# Editing an antibody Fv against a Nocardia protein

The target was the regulator of ribonuclease activity B domain-containing protein from Nocardia.

Target sequence: MTGTNTTYEHFIYGPTEQALARVADELTAAGYLVLDPPDFDSWRADRDPGIGWGLTAYGSLDKAFADAGRDDIEAACTKHGARYDGGGCFIAPPNPRD

Starting Fv, numbered sequentially along each chain: VH: QVQLQESGPGLVKPSETLSLTCTVSGFFGKRAKYHWVRQAPGKGLEWLGVINYNGLAFYNTPFTSRLTISVDTSKNQFSLKLSSVTAADTAVYYCARDHSNYLLHWGQGTLVTVSS VL: EIVLTQSPDFQSVTPKEKVTITCRASQSVRDVLHWYQQKPDQSPKLLIKHASTLLSGIPSRFSGSGSGTDFTLTINSLEAEDAATYYCQQQFSPLLTFGQGTKLEIK

The two are predicted to dock like this:
């Protein structure tokens, strides 16, 4: 892992586009970066029926692994019927990308 | 149900190019990543590389000069080409779909033998 | 490259016993560590994601623990169908790696 991998990519899934748009609004207000609108991933339904919409949010590595550092994501997900599916380090594009 | 299926020649001559295709049911979405993993007979799993929806690929270090992974979203396929093969490249080759940074769906695997 | 070292390489086990498999990473992978089961002549199957989260449909006798560099897969009451090779895998870095595998056989 090089110094170019400075962000943590969070994966969120939910039952509707609107639910994830609401999660995206909350996470943006909390300082996360959301670059793309929610989109449908038909493969998700194999393991979690009815949870086919996906959202990706970027945050700092330090916050992602701090004590209670994911509580705001998990709270936003619970509030809107979404599920937090964890994440990983990624070679982050410079933001904003477009 | 999500399915991945590897296809391609089972026998490849040394020094030639190994070429495989993975056909994916429901190949769609910006968050999907597609991997190739191989397993030499009696050995462990070896990750080869990954490609995303946009065609951006990342390869395991030993393979950067010989490996190309490509994607054709119109056919729900992604492909592997491994050039200059030797007997050490004999393995079962798996394709797999990355679901939120874990490999949830795997193909059944296809044996490729490198032999004269 | 993050090297994952599993222990043991091989274990012959008796049904209903508790089995513990360890995975040690050469540097922290936080919780981005997953466990797979591979039965003979089959593709790998994901059991546990993010160190401790059991996939839907996986028997509750399987559990995972750990964070950082030291991880454990536990089978709390082994059944005959659990005879397989088990792999840990990290995806904390873009350069994905697997452990060397742990083969379990039934006595």
């Amino acid at each position: 892992m090089t110094g170019t991998n400075t962000t943590y990519e969070h994966f969120i899934y939910g039952p509707t586009e609107q639910a994830l748009a609401r999660v995206a609004d909350e996470l943006t207000a909390a300082g996360y970066l959301v670059l793309d609108p929610p989109d449908f991933d038909s493969w998700r339904a194999d393991r979690d029926p009815g949870i086919g919409w996906g959202l990706t949010a970027y945050g700092s590595l330090d916050k992602a692994f701090a004590d209670a550092g994911r509580d705001d994501i998990e709270a936003a997900c619970t509030k809107h019927g979404a599920r937090y599916d964890g994440g990983g380090c990624f070679i982050a594009p410079p933001n904003p990308r477009d | 149900q999500v399915q991945l299926q590897e296809s391609g020649p089972g026998l490849v001559k040394p020094s030639e190019t190994l070429s495989l295709t993975c056909t994916v049911s429901g190949f769609f979405g910006k968050r999907a990543k597609y991997h190739w993993v191989r397993q030499a007979p009696g050995k462990g799993l070896e990750w080869l590389g990954v490609i995303n929806y946009n065609g951006l690929a990342f390869y395991n270090t030993p393979f950067t000069s010989r490996l190309t992974i490509s994607v054709d979203t119109s056919k729900n396929q992604f492909s592997l080409k491994l050039s200059s093969v030797t007997a050490a490249d004999t393995a079962v080759y798996y394709c797999a779909r990355d679901h939120s940074n874990y490999l949830l769906h795997w193909g059944q695997g296809t044996l490729v033998t490198v032999s004269s | 490259e993050i090297v994952l070292t599993q222990s043991p390489d091989f274990q012959s086990v008796t049904p209903k016993e508790k089995v513990t498999i360890t995975c040690r990473a050469s540097q922290s992978v936080r919780d981005v560590l997953h466990w797979y089961q591979q039965k003979p002549d089959q593709s790998p199957k994901l059991l546990i994601k993010h160190a401790s989260t059991l996939l839907s449909g996986i028997p509750s006798r399987f559990s995972g623990s750990g964070s950082g560099t030291d991880f454990t897969l536990t089978i709390n009451s082994l059944e005959a169908e659990d005879a397989a090779t088990y792999y840990c895998q990290q995806q904390f870095s873009p350069l994905l790696t697997f452990g060397q595998g742990t083969k379990l056989e039934i006595k």

Structures and outcomes were computed rather than measured, so every statement about binding is a prediction from a modeled interface.

## 1. VL L96K

Consider VL L96K, in CDR-L3: it raised predicted affinity over the starting design. The leucine had no steady target contact, and the lysine only grazed target C89. Nearby, however, VL F92 gained a backbone-to-backbone hydrogen bond with target C89, so the benefit may have come from how the loop settled. The edit was carried forward.

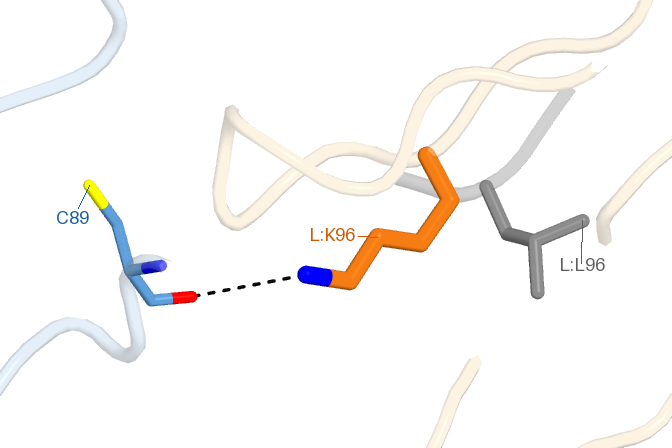
VL L96K beside target C89, with the old side chain gray, the new one orange and the target blue. These views use one predicted model apiece and draw its polar contacts as dashes; the discussion ignores those that don't recur across predictions.

## 2. VH R31V/H99T/S100T

VH R31V/H99T/S100T made the Fv a worse predicted binder than the best design so far. In CDR-H1, VH R31 had formed a salt bridge with target D39 and hydrogen bonds to target T56 and the G54 backbone, none of which a valine side chain can make. In CDR-H3, VH T100 kept the hydrogen bond to target D85 but lost the one to Y13, which the VH T99 backbone now bonded. Losing the arginine was a plausible cause, though not isolated.

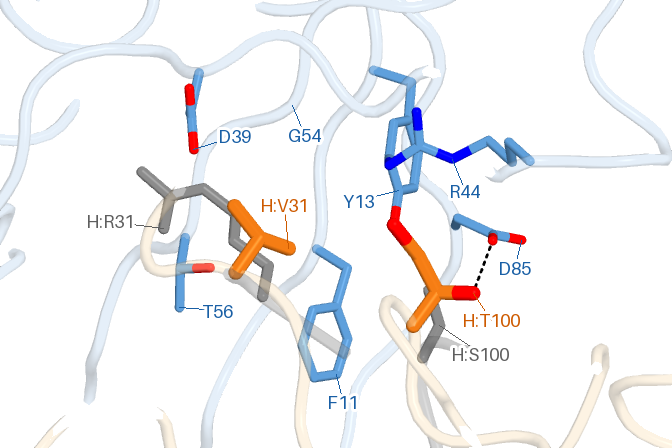
VH R31V/S100T with target F11, Y13, D39, G54, T56 and D85.

## 3. VH K33P/L104F and VL F92P

Here VH K33P/L104F and VL F92P were examined, and predicted binding was greatly diminished. VH K33 had paired with target E9, VH L104 had rested against target R47, and VL F92 had bonded to the target C89 backbone. The variant could not be placed reliably, leaving its contacts unknown. Proline restricts the backbone and lacks an amide hydrogen, so CDR-H1 or CDR-L3 may have been distorted.

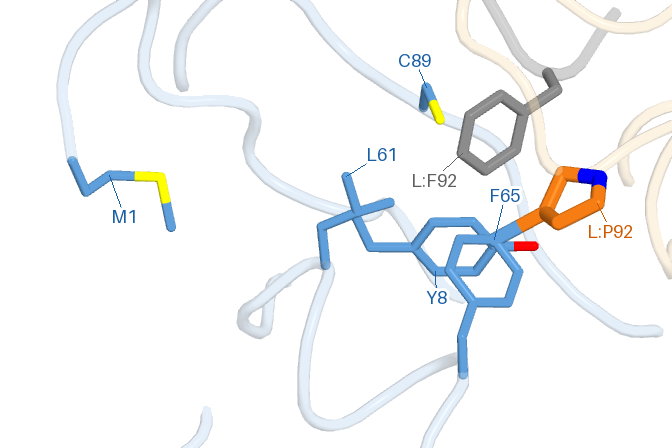
VL F92P with target M1, Y8, L61, F65 and C89.

## 4. VH F27Y

Under VH F27Y, predicted affinity held about steady. This CDR-H1 residue traded packing against target F40 and D41 for a hydrogen bond to target D39, apparently an even exchange. The edit was not kept.

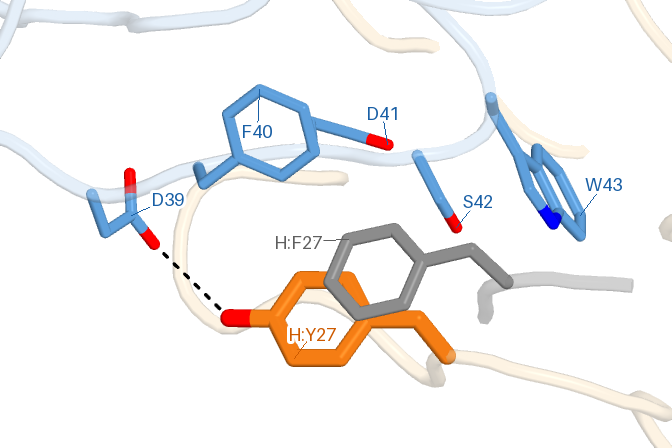
VH F27Y with target D39 through W43.

## 5. VH F27M/S100R

Taking on VH F27M/S100R brought a predicted loss of binding. The methionine only brushed target F40 and S42. VH R100 formed a salt bridge with target D41 but gave up the serine's hydrogen bond to target D85, while VH R97 lost its own bridge to that same D41. The new charge therefore seemed to displace an interaction rather than add one.

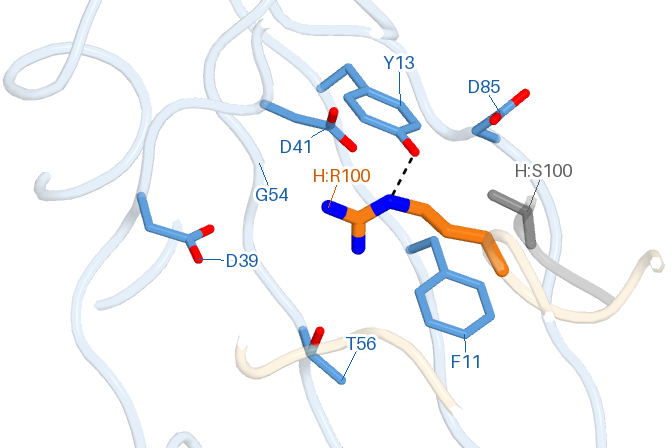
VH S100R with target F11, Y13, D41 and D85.

## 6. VH R97G/S100Y

Consider VH R97G/S100Y, both in CDR-H3: relative to the best design so far, predicted affinity was lowered. Glycine removed the salt bridge to target D41. Tyrosine hydrogen-bonded to that aspartate but lost the serine's bonds to target Y13 and D85. The Fv shifted, and VL F92 lost its hold on target C89. As in variant 5, a large residue may have fitted VH position 100 poorly.

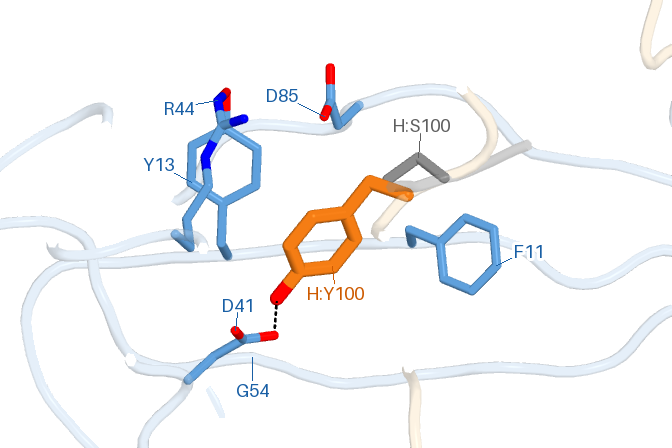
VH S100Y with target F11, Y13, D41, R44 and D85.

## 7. VH Y102H/L104Y

VH Y102H/L104Y, also in CDR-H3, made the Fv bind worse in the prediction. VH Y102 had packed against and hydrogen-bonded to target D85, whereas the shorter histidine merely grazed target R47. VH position 104 moved its packing from target R47 to W43, and VL F92 again lost its bond to target C89. A new salt bridge from VH R31 to target D41 apparently did not compensate.

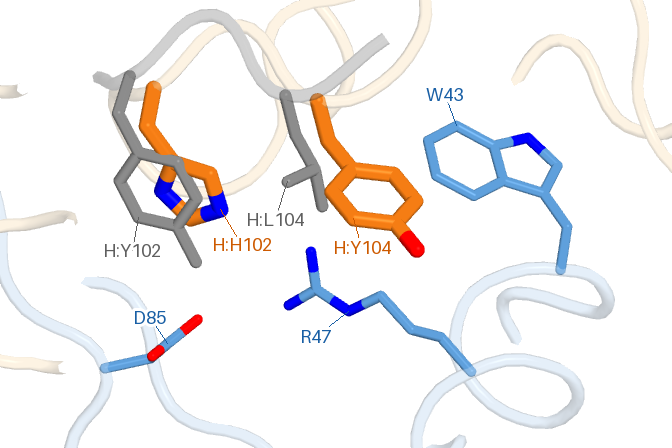
VH Y102H/L104Y with target W43, R47 and D85.

## 8. VH L56N/F58Y and VL F92V

Here VH L56N/F58Y and VL F92V were examined, and predicted binding was enhanced. In CDR-H2, VH N56 lay more loosely against target F90, while VH Y58 preserved packing with target I91. VL V92 gave up packing against target M1, Y8 and L61 but retained F65 and the C89 backbone bond. Meanwhile, VL R30 gained hydrogen bonds to the backbone of target F65 and A66, perhaps because the smaller valine made room. All three edits were carried forward.

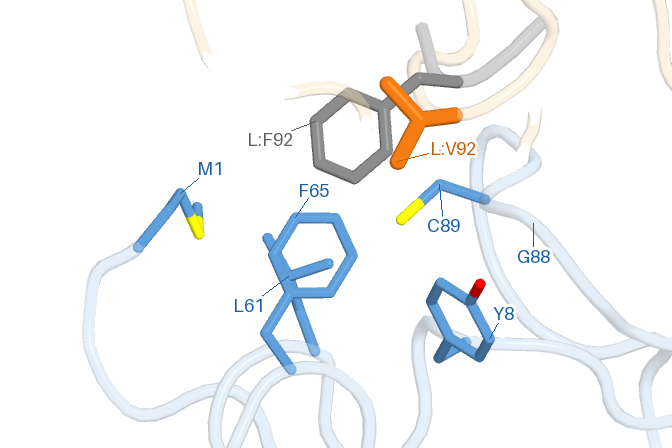
VL F92V with target M1, Y8, L61, F65 and C89.

## 9. VH Y58F and VL R30E/S93T

Under VH Y58F and VL R30E/S93T, predicted affinity went down. Contacts at VH position 58 and VL position 93 were unchanged. In CDR-L1, glutamate removed a like-charge pairing with target R70, but its side chain could not donate the arginine's hydrogen bonds to the target F65 and A66 backbone. Those bonds probably mattered more than the repulsion.

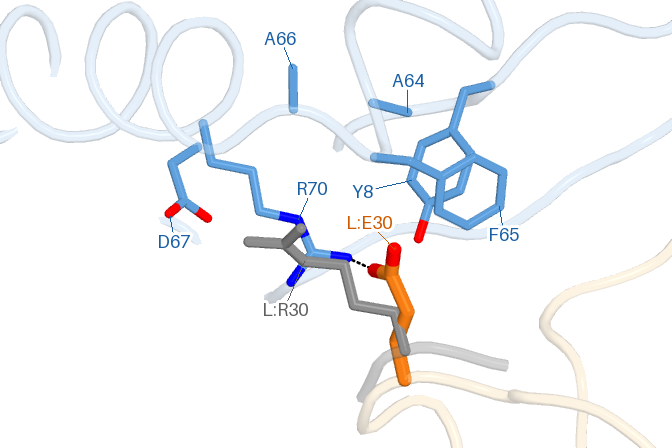
VL R30E with target F65, A66, D67 and R70.

## 10. VL S28Y/Q91N

Taking on VL S28Y/Q91N brought a predicted improvement in binding. In CDR-L1, tyrosine packed against target F65, which serine had scarcely reached. VL V32 also gained packing with that ring, and VL R30 with target R70. VL position 91 stayed in marginal contact with target G88 and C89. Fuller burial of target F65 was a likely explanation, although neither edit was tested alone. Both were kept.

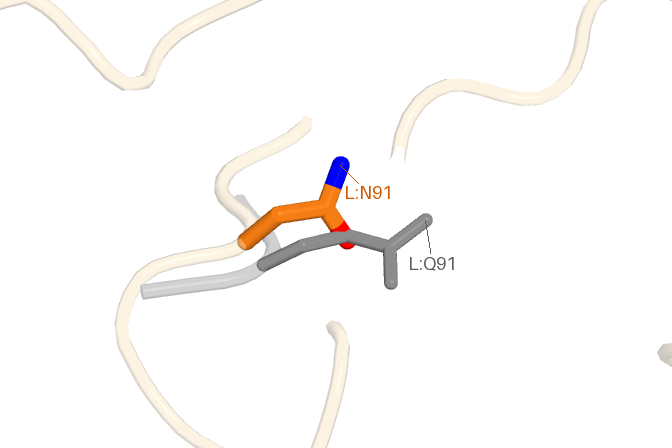
VL Q91N, with no target residue near enough to be drawn.

## 11. VH N56L and VL V92F

Consider VH N56L and VL V92F, which restored two starting residues: predicted affinity was sharply lowered. The leucine lost the asparagine's packing with target A92. The phenylalanine reached target Y8 and kept the C89 backbone bond, but VL R30 lost its packing and hydrogen bond with target F65. VH R31 also lost a bond to the target P37 backbone.

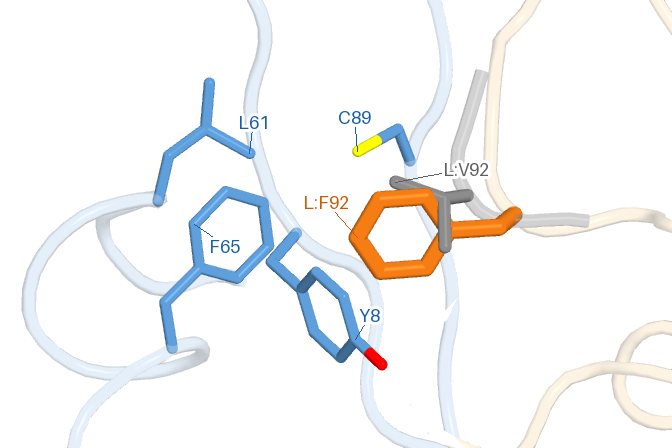
VL V92F with target Y8, L61, F65 and C89.

## 12. VL V92F

VL V92F alone made the Fv a far worse predicted binder. Phenylalanine made the same contacts as valine with target F65 and C89, yet VL R30 lost its bonds to the target F65 and A66 backbone, and the VH H99 backbone lost its bond to target Y13. This variant isolated VL position 92 and suggested that bulk there disturbed other residues' contacts, mirroring variant 8.

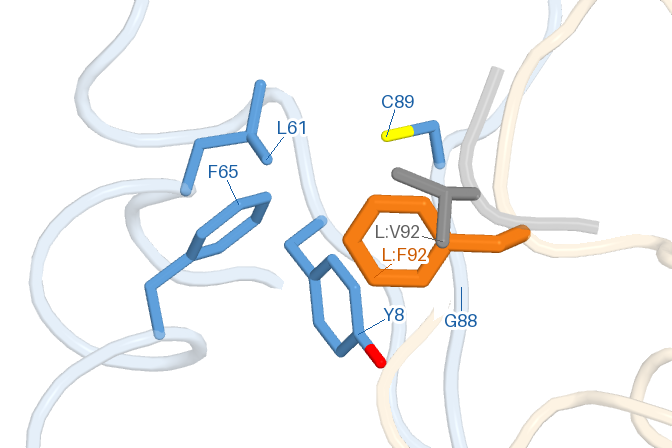
VL V92F with target Y8, L61, F65, G88 and C89.

## 13. VH F27Y/Y102S and VL V29F

Here VH F27Y/Y102S and VL V29F were examined, and predicted binding was diminished. VH Y102 had hydrogen-bonded to target R44 and D85, while the short serine made no lasting contact. VL H50 also lost a bond to the target D85 backbone. The VH Y27 backbone bonded to target W43, and VL position 29 still only skimmed target F65. Together with variant 7, this pointed to the loss of VH Y102 as a likely cause.

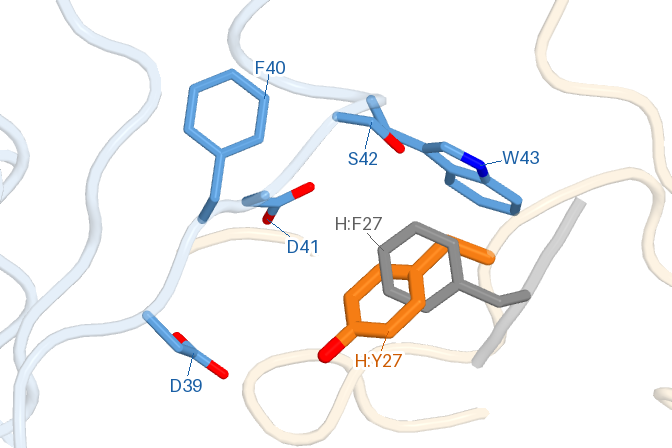
VH F27Y with target D39, F40, D41, S42 and W43.

## 14. VH R97I

Under VH R97I, predicted affinity stayed about level. Isoleucine lost the salt bridge to target D41 but kept the packing against target W43, which VH A32 now joined. The bridge thus appeared dispensable in this design, at least while the tryptophan stayed covered. The edit was not kept.

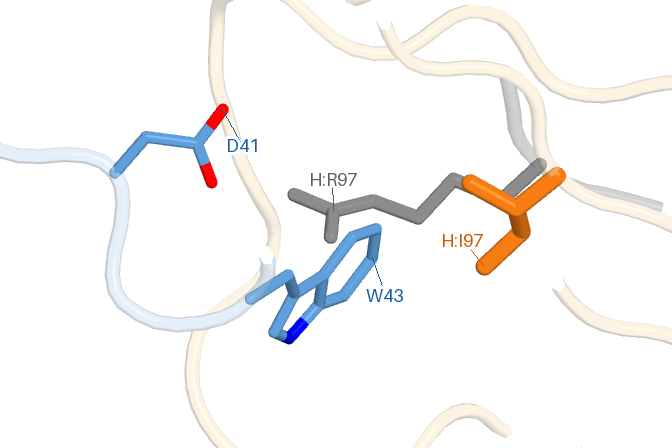
VH R97I with target D41 and W43.

## 15. VL V29I

Taking on VL V29I brought essentially no change in predicted binding. Either CDR-L1 side chain only grazed target F65. Contacts gained elsewhere, with target F90 and the C89 backbone, produced no clear benefit, and the edit was not kept.

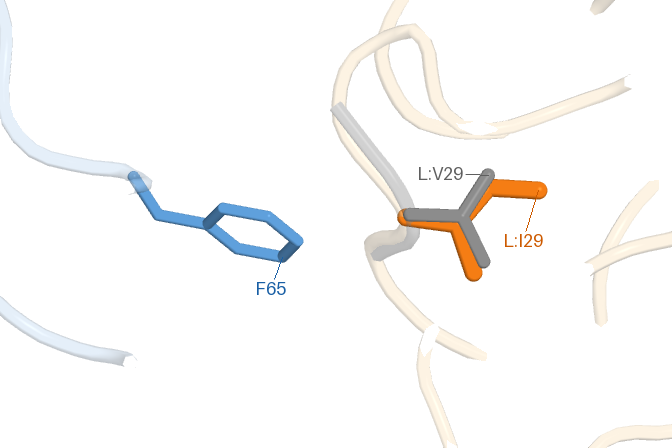
VL V29I with target F65.

## The best design overall

Variant 10 finished best, with far better predicted binding than the start and a confidently modeled interface. It carried VH L56N/F58Y and VL S28Y/Q91N/F92V/L96K.

Final Fv: VH: QVQLQESGPGLVKPSETLSLTCTVSGFFGKRAKYHWVRQAPGKGLEWLGVINYNGNAYYNTPFTSRLTISVDTSKNQFSLKLSSVTAADTAVYYCARDHSNYLLHWGQGTLVTVSS VL: EIVLTQSPDFQSVTPKEKVTITCRASQYVRDVLHWYQQKPDQSPKLLIKHASTLLSGIPSRFSGSGSGTDFTLTINSLEAEDAATYYCQQNVSPLKTFGQGTKLEIK

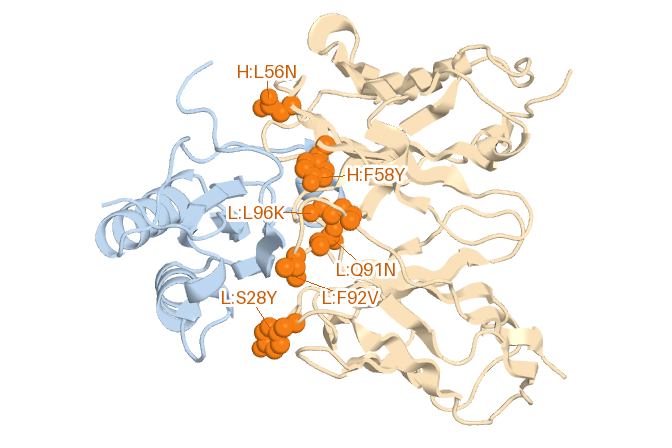
The whole final complex, with the target pale blue, the binder pale orange and side chains that differ from the start as orange spheres.

## What the predictions favored

Around target F65, the predictions favored a compact valine at VL position 92, backbone-bonded to target C89, and a hydrogen-bond-donating arginine at VL position 30. Lysine at VL position 96 helped on its own, while an aromatic ring at VL position 28 was supported only as part of a pair.

On the acidic surface, they favored a small hydroxyl residue at VH position 100 for target Y13 and D85, tyrosine at VH position 102 for target R44 and D85, and arginine at VH position 31 for target D39. These preferences were inferred from combined edits. The best design also paired VH K33 with target E9 and laid VH Y58 against target I91.

Tyrosine at VH position 27 and isoleucine at VH position 97 or VL position 29 were tolerated. The clearest thing to avoid was phenylalanine at VL position 92. The predictions also disfavored variants that introduced loop prolines, enlarged VH S100, shortened VH Y102 or replaced VH R31 or VL R30.